# Varying a nanobody against a helix-turn-helix domain

A histidine near the end of a helix marks the site considered here, on a helix-turn-helix domain from Pseudomonadota. Around it lie leucines from several helices, a valine-bearing strand and a few charged residues. The binder is a nanobody.

Target sequence: MNTIQASKLFESLSSPIRLAIFQQLTAAGSTGMIAGDLAKQLNLAPNNVSFHLKSLLHSGLVRVVQEGRHMRYFAELDLMMALTHFLTQNCCSQTGESCQ

Starting nanobody: QVQLQESGGGLVQPGGSLTLSCAASGYTFSDYAMGWFRQAPGKENEGVAAIYPGTGYETYADSVKGRFTISRDNAKDTVYLRMNSLKPEDTAIYYCASQLGGGLRRGGYRYWGQGTQVTVSS

This is the structural model for those sequences.
Amino acid sequence: MNTIQASKLFESLSSPIRLAIFQQLTAAGSTGMIAGDLAKQLNLAPNNVSFHLKSLLHSGLVRVVQEGRHMRYFAELDLMMALTHFLTQNCCSQTGESCQ
Amino acid sequence: QVQLQESGGGLVQPGGSLTLSCAASGYTFSDYAMGWFRQAPGKENEGVAAIYPGTGYETYADSVKGRFTISRDNAKDTVYLRMNSLKPEDTAIYYCASQLGGGLRRGGYRYWGQGTQVTVSS
């Protein structure tokens, strides 16, 4: 991961609403959440949640699977872990300590 | 409607190189993650490489790191897999796939190509 890529991911997460959505999806883990449940949990209008989910999907921080008539959303933890590793990649390089 | 078409497969000697292409149509290519998956006879389908939308961040299976490179050209709606230092164990049918979001996890990939055969044999 490079600085330009990391910056784009931070732009996607810079909204308090998008950050809250992402944290809900991280907490849901492998179960995921549908947009209606996200709207209820966050006390937001469904259209507002859908707008922000589109941005998160475009950055790759969220993925979606069709579940019948509903779309189920998941946090893309592998990409988030790559961002975290980018932020910490040099913090232990001089000492040989693990920052995993 | 949505179509993914792989090309560039074939027979190659061990240590050789091959580049696969996947042409996409029927959707907004730049919004999707693109992945390459492979299936060898008697084995499960496995993720090989993926490239995320937006950032273009690339992820690879450990077995191909340093040998394979995924890339995308959003102007041509095409994803590529450049395969170097090919080994007999790379022999498989290679599939192009796309999803909203991304990664090497096959479960979210909605659209799939027909596959192209890669055979690495002396």
């Amino acid at each position: 991961m490079n600085t330009i890529q990391a910056s784009k991911l931070f732009e996607s997460l810079s909204s308090p609403i998008r950050l809250a959505i992402f944290q809900q999806l991280t907490a849901a883990g492998s179960t995921g959440m549908i947009a209606g449940d996200l709207a209820k949990q966050l006390n937001l209008a469904p259209n507002n949640v859908s707008f922000h989910l589109k941005s998160l999907l475009h950055s790759g921080l969220v993925r979606v699977v069709q579940e019948g008539r509903h779309m189920r959303y998941f946090a893309e933890l592998d990409l988030m872990m790559a961002l975290t590793h980018f932020l910490t990649q040099n913090c232990c390089s001089q000492t040989g300590e693990s920052c995993q | 409607q949505v179509q993914l078409q792989e090309s560039g497969g074939g027979l190659v000697q061990p240590g050789g190189s091959l580049t696969l292409s996947c042409a996409a149509s029927g959707y907004t290519f730049s919004d999707y993650a693109m992945g390459w998956f492979r299936q060898a006879p008697g084995k499960e389908n496995e993720g090989v490489a993926a490239i995320y939308p937006g950032t273009g961040y690339e992820t690879y299976a450990d077995s191909v790191k340093g040998r394979f490179t995924i890339s995308r050209d959003n102007a041509k709606d095409t994803v590529y897999l450049r395969m170097n230092s090919l080994k007999p164990e790379d022999t498989a049918i290679y599939y192009c796939a796309s999803q909203l979001g991304g990664g090497l996890r096959r479960g979210g990939y909605r659209y799939w190509g027909q596959g192209t055969q890669v055979t690495v044999s002396s």

Every structure and binding outcome below is a computed prediction, with no affinity measurement behind it. Numbering runs sequentially along each chain rather than by an antibody scheme.

Initially, the nanobody's CDR1 and CDR2 loops meet the target's helices, while CDR3 lies along the strand. Each variant is compared with the reference, the best design so far.

## Leu100 to Tyr

Leu100 in CDR3 rests against target Val64, and their backbones share a hydrogen bond. Changing it to Tyr lowers predicted affinity. No reliable pose emerges to show why, and the starting design remains the reference.

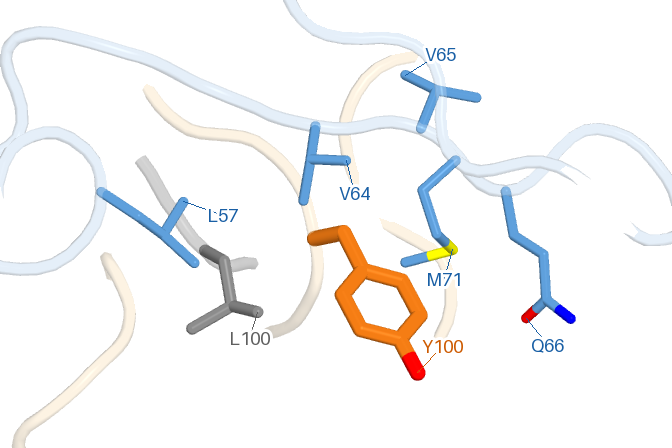
Leu100 to Tyr near target Leu57 and Val64, with the old side chain gray, the new one orange and target residues blue. Here and below, any dashes link polar atoms that lie close in one sampled model; a bond that most other predictions lack is treated as absent in the text.

## Tyr57 to Thr and Arg110 to Lys

The nanobody's Tyr57, in CDR2, covers target Met1, Gln5, Leu79 and Ala82, while Arg110 in CDR3 hydrogen-bonds to target Gln66. Substituting Thr and Lys is predicted to impair binding greatly, and both are discarded. The pose is uncertain, but Thr plausibly cannot span the patch that the ring covers.

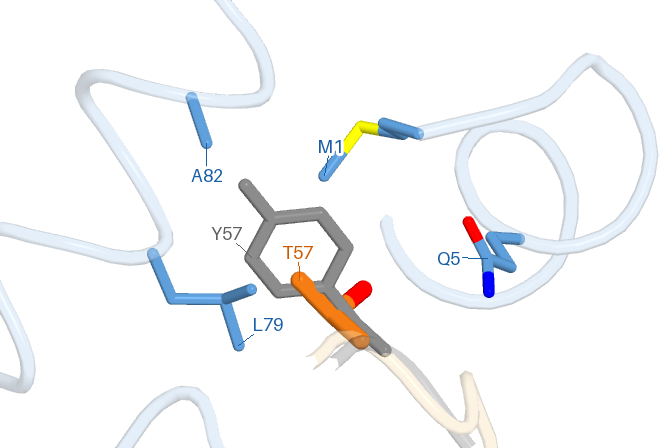
Tyr57 to Thr, with target Met1, Gln5, Leu79 and Ala82.

## Asp31 to Gly and Arg105 to Tyr

Asp31 in CDR1 hydrogen-bonds to target His58. Arg105 in CDR3 forms a salt bridge with target Asp78, although it sits near the target's similarly charged Arg63. Replacing them with Gly and Tyr is expected to hurt, so the reference stands. Either lost polar contact could matter, and there is no dependable pose to consult.

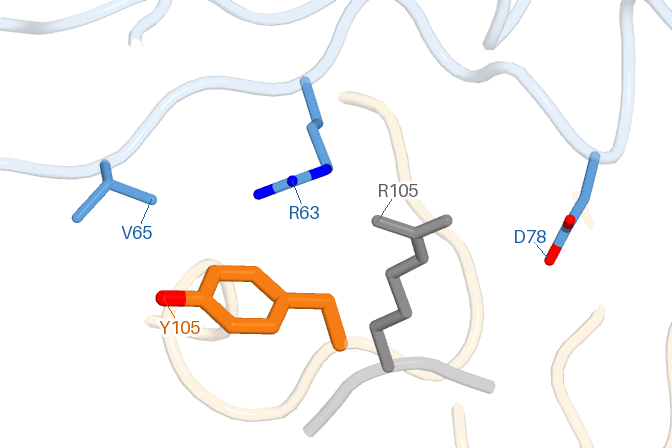
Arg105 to Tyr, with target Arg63, Val65 and Asp78.

## Asp31 to Thr and Leu100 to Thr

Threonine replaces both Asp31, the partner of target His58, and Leu100, the partner of target Val64. Predicted affinity is lower, and neither is kept. The binding geometry is unresolved, so reduced nonpolar contact at position 100 is only one possible cause.

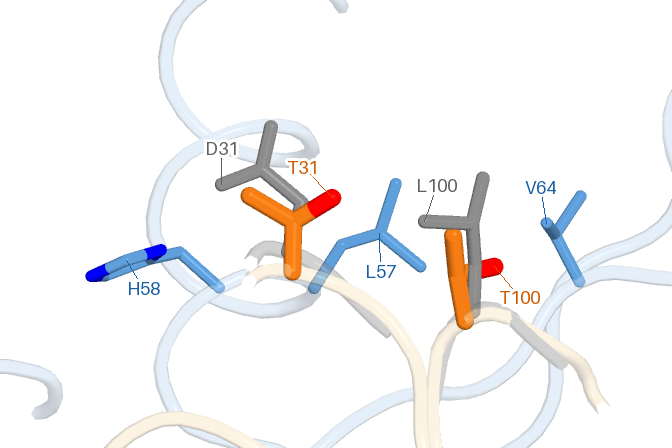
Leu100 to Thr and Asp31 to Thr, with target Leu57, His58 and Val64.

## Gly107 to Ser and Arg110 to Gln

In CDR3, Gly107 grazes target Val65 and Arg110 hydrogen-bonds to target Gln66. With Ser and Gln in their places, predicted affinity is essentially unchanged, and the reference stays. Ser107 brushes target Arg63 and Val65, while Gln110 keeps only faint contact with Gln66, suggesting that this hydrogen bond is dispensable.

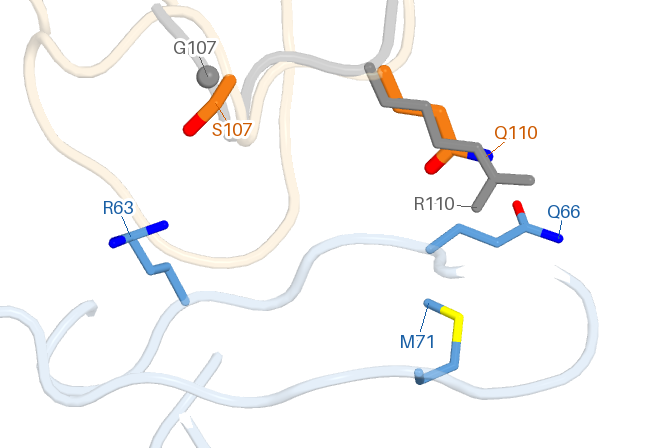
Arg110 to Gln and Gly107 to Ser, with target Arg63, Gln66 and Met71.

## Gln99 to Trp and Leu100 to Tyr

Gln99 in CDR3 hardly reaches target Arg63, while its neighbor Leu100 engages target Val64. Making both aromatic is predicted to improve binding, and this variant becomes the reference.

Trp99 lies against target Val64 and Met71 and hydrogen-bonds to the Val64 backbone. Tyr100 loses the backbone bond but contacts both Leu57 and Val64 of the target. Elsewhere, Arg105 settles against target Arg63, and Asp31 loses its bond to target His58. Since Tyr100 alone is unfavorable, Trp99 appears to make the difference, probably by covering nonpolar surface around the strand.

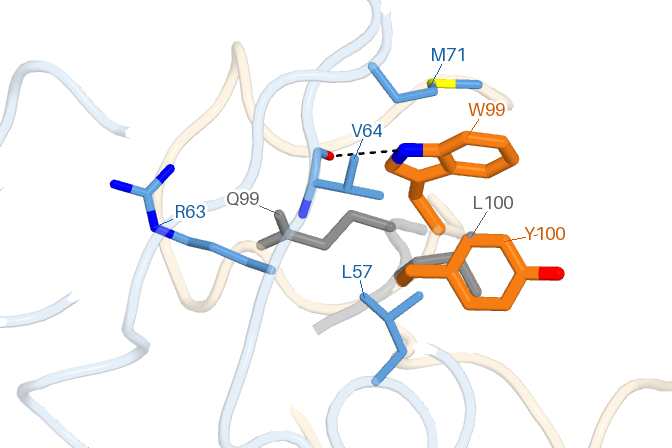
Gln99 to Trp and Leu100 to Tyr, with target Leu57, Arg63, Val64 and Met71.

## Tyr100 to Ala and Gly107 to Ser

Ala removes the Tyr100 ring from target Leu57 and Val64, and Ser replaces Gly107 beside target Val65. Predicted affinity is far lower, and the pair is dropped.

Ala100 reaches only Leu57, Ser107 makes glancing contacts, and Trp99 loses its hydrogen bond to Val64. Ser107 is tolerated in an earlier variant, so the missing ring is the likelier cause.

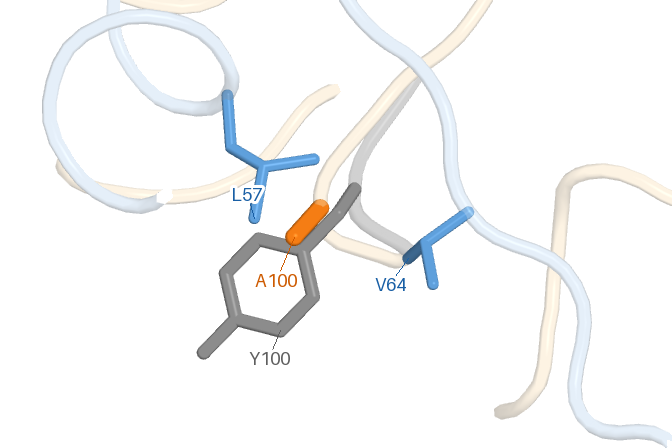
Tyr100 to Ala, with target Leu57 and Val64.

## Tyr100 to Ala and Arg110 to Ala

This variant trims both Tyr100, against target Leu57 and Val64, and Arg110, bonded to target Gln66. It is expected to hurt badly and is set aside. No trustworthy pose results, but the two steep declines involving Ala100 suggest that this position needs bulk.

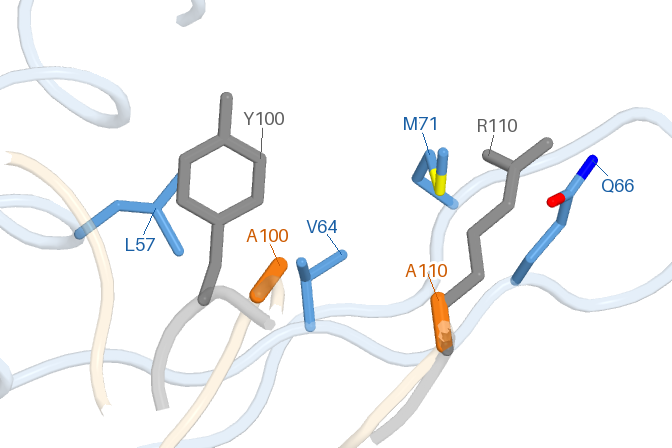
Tyr100 to Ala and Arg110 to Ala, laid onto the earlier design's pose, with target Leu57, Val64, Gln66 and Met71.

## Pro53 to Gly

In the current reference, Pro53 in CDR2 only skims the target from Leu57 to Gly60. Predicted affinity is higher with Gly, which is carried forward.

Gly53 itself scarcely meets target His58, but the nanobody's Tyr32 now leans on that histidine and the Asp31 backbone hydrogen-bonds to it. Trp99 loses its bond to target Val64. Removing proline's rigid ring may let the loops fit better around the helix end.

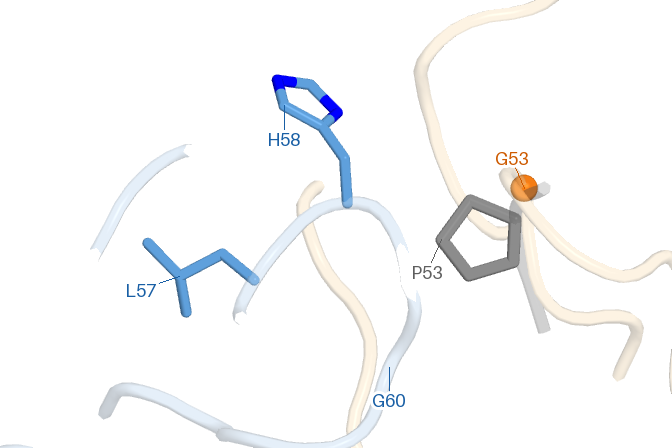
Pro53 to Gly, with target Leu57, His58 and Gly60.

## Trp99 to Asn

Trp99, lying over target Val64 and Met71, becomes the smaller, polar Asn. The substitution is predicted to impair binding severely, so Trp stays.

Asn99 makes only marginal contact with Val64. Tyr32 also leaves target His58, and Arg105 loses the salt bridges it has in the reference with target Glu76 and Asp78. The indole probably both buries surface and steadies the wider interface.

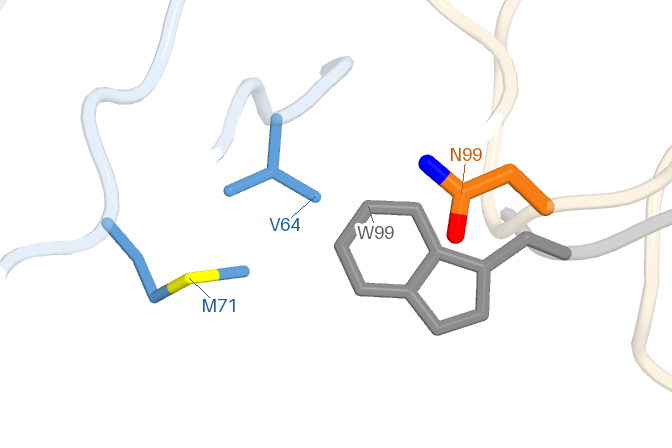
Trp99 to Asn, with target Val64 and Met71.

## Gly53 to Gln and Gly54 to Thr

In CDR2, Gly53 lightly touches target His58, and the Gly54 backbone hydrogen-bonds to target Lys8. Giving them Gln and Thr side chains is expected to help, and both enter the reference.

Gln53 hydrogen-bonds to the backbone of target Leu57. Thr54 keeps the Lys8 bond, nestles against Lys8 and His58, and bonds to both the backbone and side chain of His58. Helix ends often expose carbonyls, which may explain why polar side chains suit this spot, though their separate contributions are unknown.

The nanobody's Asp31, Tyr32 and Tyr100 give up contacts with His58. Meanwhile, Trp99 regains its bond to target Val64, and the Gly102 backbone gains one to target Glu76.

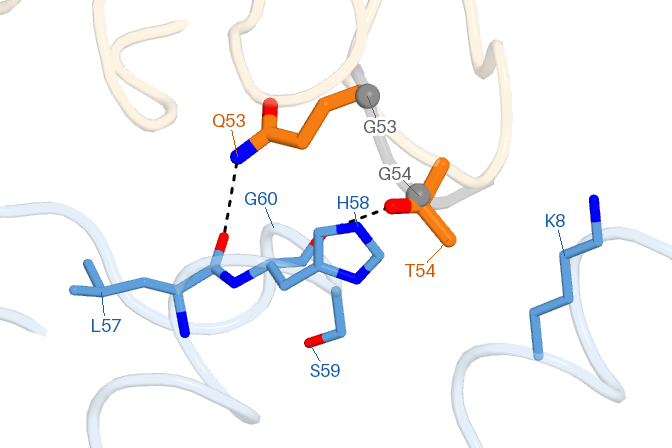
Gly53 to Gln and Gly54 to Thr, with target Lys8, Leu57 and His58.

## Gly103 to Thr and Arg105 to Thr

Gly103 in CDR3 sits at the fringe of target Glu76, while Arg105 pairs with target Glu76 and Asp78. With Thr at both positions, predicted affinity is lower, and the reference holds. Thr103 remains peripheral and Thr105 finds no lasting partner, so the lost salt bridges are the likely cost.

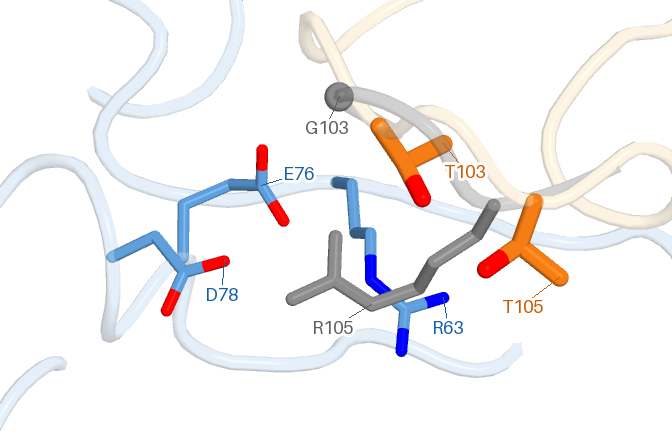
Gly103 to Thr and Arg105 to Thr, with target Arg63, Glu76 and Asp78.

## Tyr100 to Ile and Arg105 to Asn

Ile replaces Tyr100 against target Leu57 and Val64, and Asn replaces Arg105 at the target's two carboxylates. The combination is predicted to impair binding and is not adopted. Ile100 retains both nonpolar partners, whereas Asn105 merely brushes target Arg63. This again points to the missing charge, although Ile may contribute.

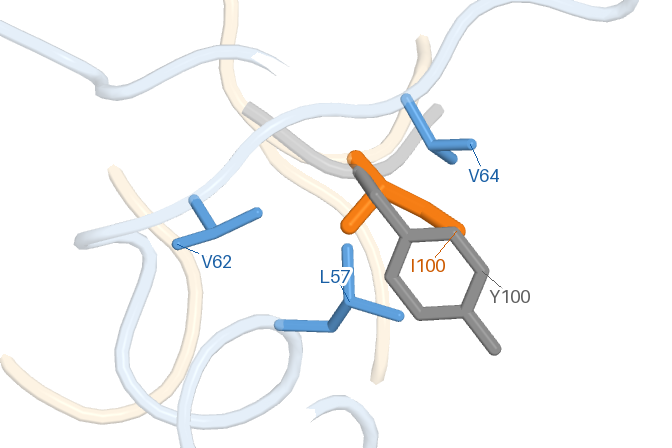
Tyr100 to Ile, with target Leu57, Val62 and Val64.

## Gly102 to Trp

Gly102 in CDR3 hydrogen-bonds through its backbone to target Glu76. Introducing Trp is expected to hurt, so Gly is retained.

Trp102 trades that bond for one to the target's Val64 backbone and spreads across Arg63, Val64, Val65 and Phe74. These added contacts do not explain the decline; perhaps the loop needs glycine's flexibility.

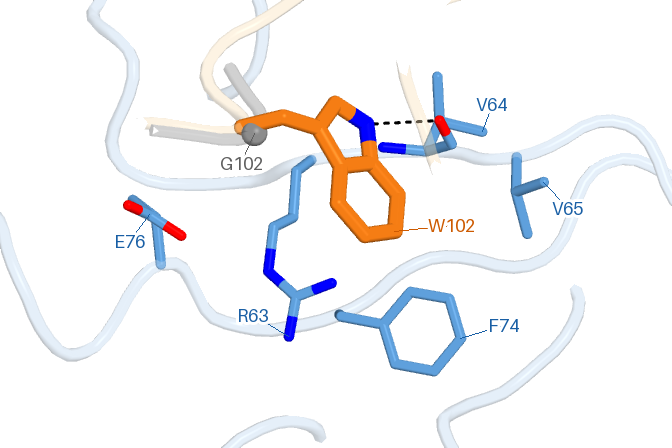
Gly102 to Trp, with target Arg63, Val64, Val65, Phe74 and Glu76.

## Gly103 to Lys

Gly103, just within reach of target Glu76, becomes a positively charged Lys. Predicted affinity is much lower, and the substitution is rejected.

Lys103 lies against target Gln66 instead of pairing with Glu76. The pose shifts, and both Trp99 and Tyr100 lose their hold on target Val64, which probably outweighs the new contact.

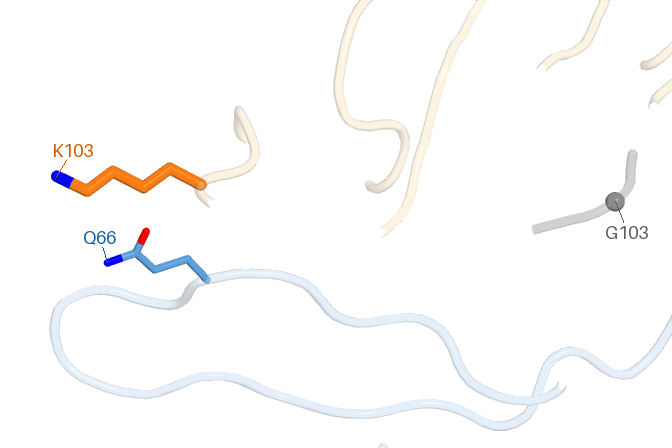
Gly103 to Lys near target Gln66, with the old binder laid onto the new pose.

## Tyr52 to Phe and Gly103 to Ala

Tyr52 in CDR2 rests on target Glu76 and Leu79 and hydrogen-bonds to Glu76, which Gly103 also borders. Substituting Phe and Ala leaves predicted affinity about the same, and the reference is kept.

Phe52 preserves the ring contacts, and Ala103 grazes target Glu76 and Asp78. The hydrogen bonds to Glu76 from positions 52 and 102 both disappear, suggesting that neither is essential.

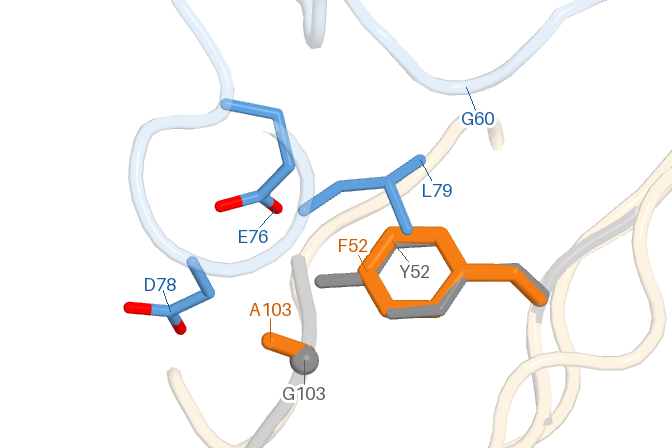
Tyr52 to Phe and Gly103 to Ala, with target Gly60, Glu76, Asp78 and Leu79.

## What this target wants from a binder

The best design carries Pro53 to Gln, Gly54 to Thr, Gln99 to Trp and Leu100 to Tyr. Its predicted affinity is far higher than the starting nanobody's, and its interface is modelled with confidence.

Final nanobody: QVQLQESGGGLVQPGGSLTLSCAASGYTFSDYAMGWFRQAPGKENEGVAAIYQTTGYETYADSVKGRFTISRDNAKDTVYLRMNSLKPEDTAIYYCASWYGGGLRRGGYRYWGQGTQVTVSS

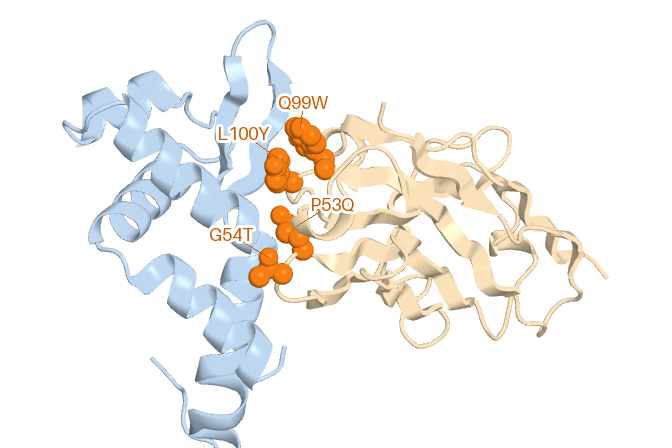
The final complex, with the target pale blue, the binder pale orange and side chains that differ from the start as orange spheres.

In CDR3, the predictions favor Trp99 together with Tyr100, covering the target's nonpolar Leu57 and Val64, and a long, positive Arg105 that reaches target Glu76 and Asp78. In CDR2, they favor hydrogen-bonding Gln53 and Thr54 at the helix end around target His58. They also support keeping rings at binder positions 52 and 57 beside target Leu79. The nanobody's Thr55 contacts target Gln5 and Leu9 but is untested, while its positions 107 and 110 appear to tolerate modest polar substitutions.

The predictions argue against small side chains at binder positions 99 and 100, Tyr100 without Trp99, and a neutral residue at 105. Positions 102 and 103 seem best kept small, since neither Trp's extra surface nor Lys's charge is expected to help there.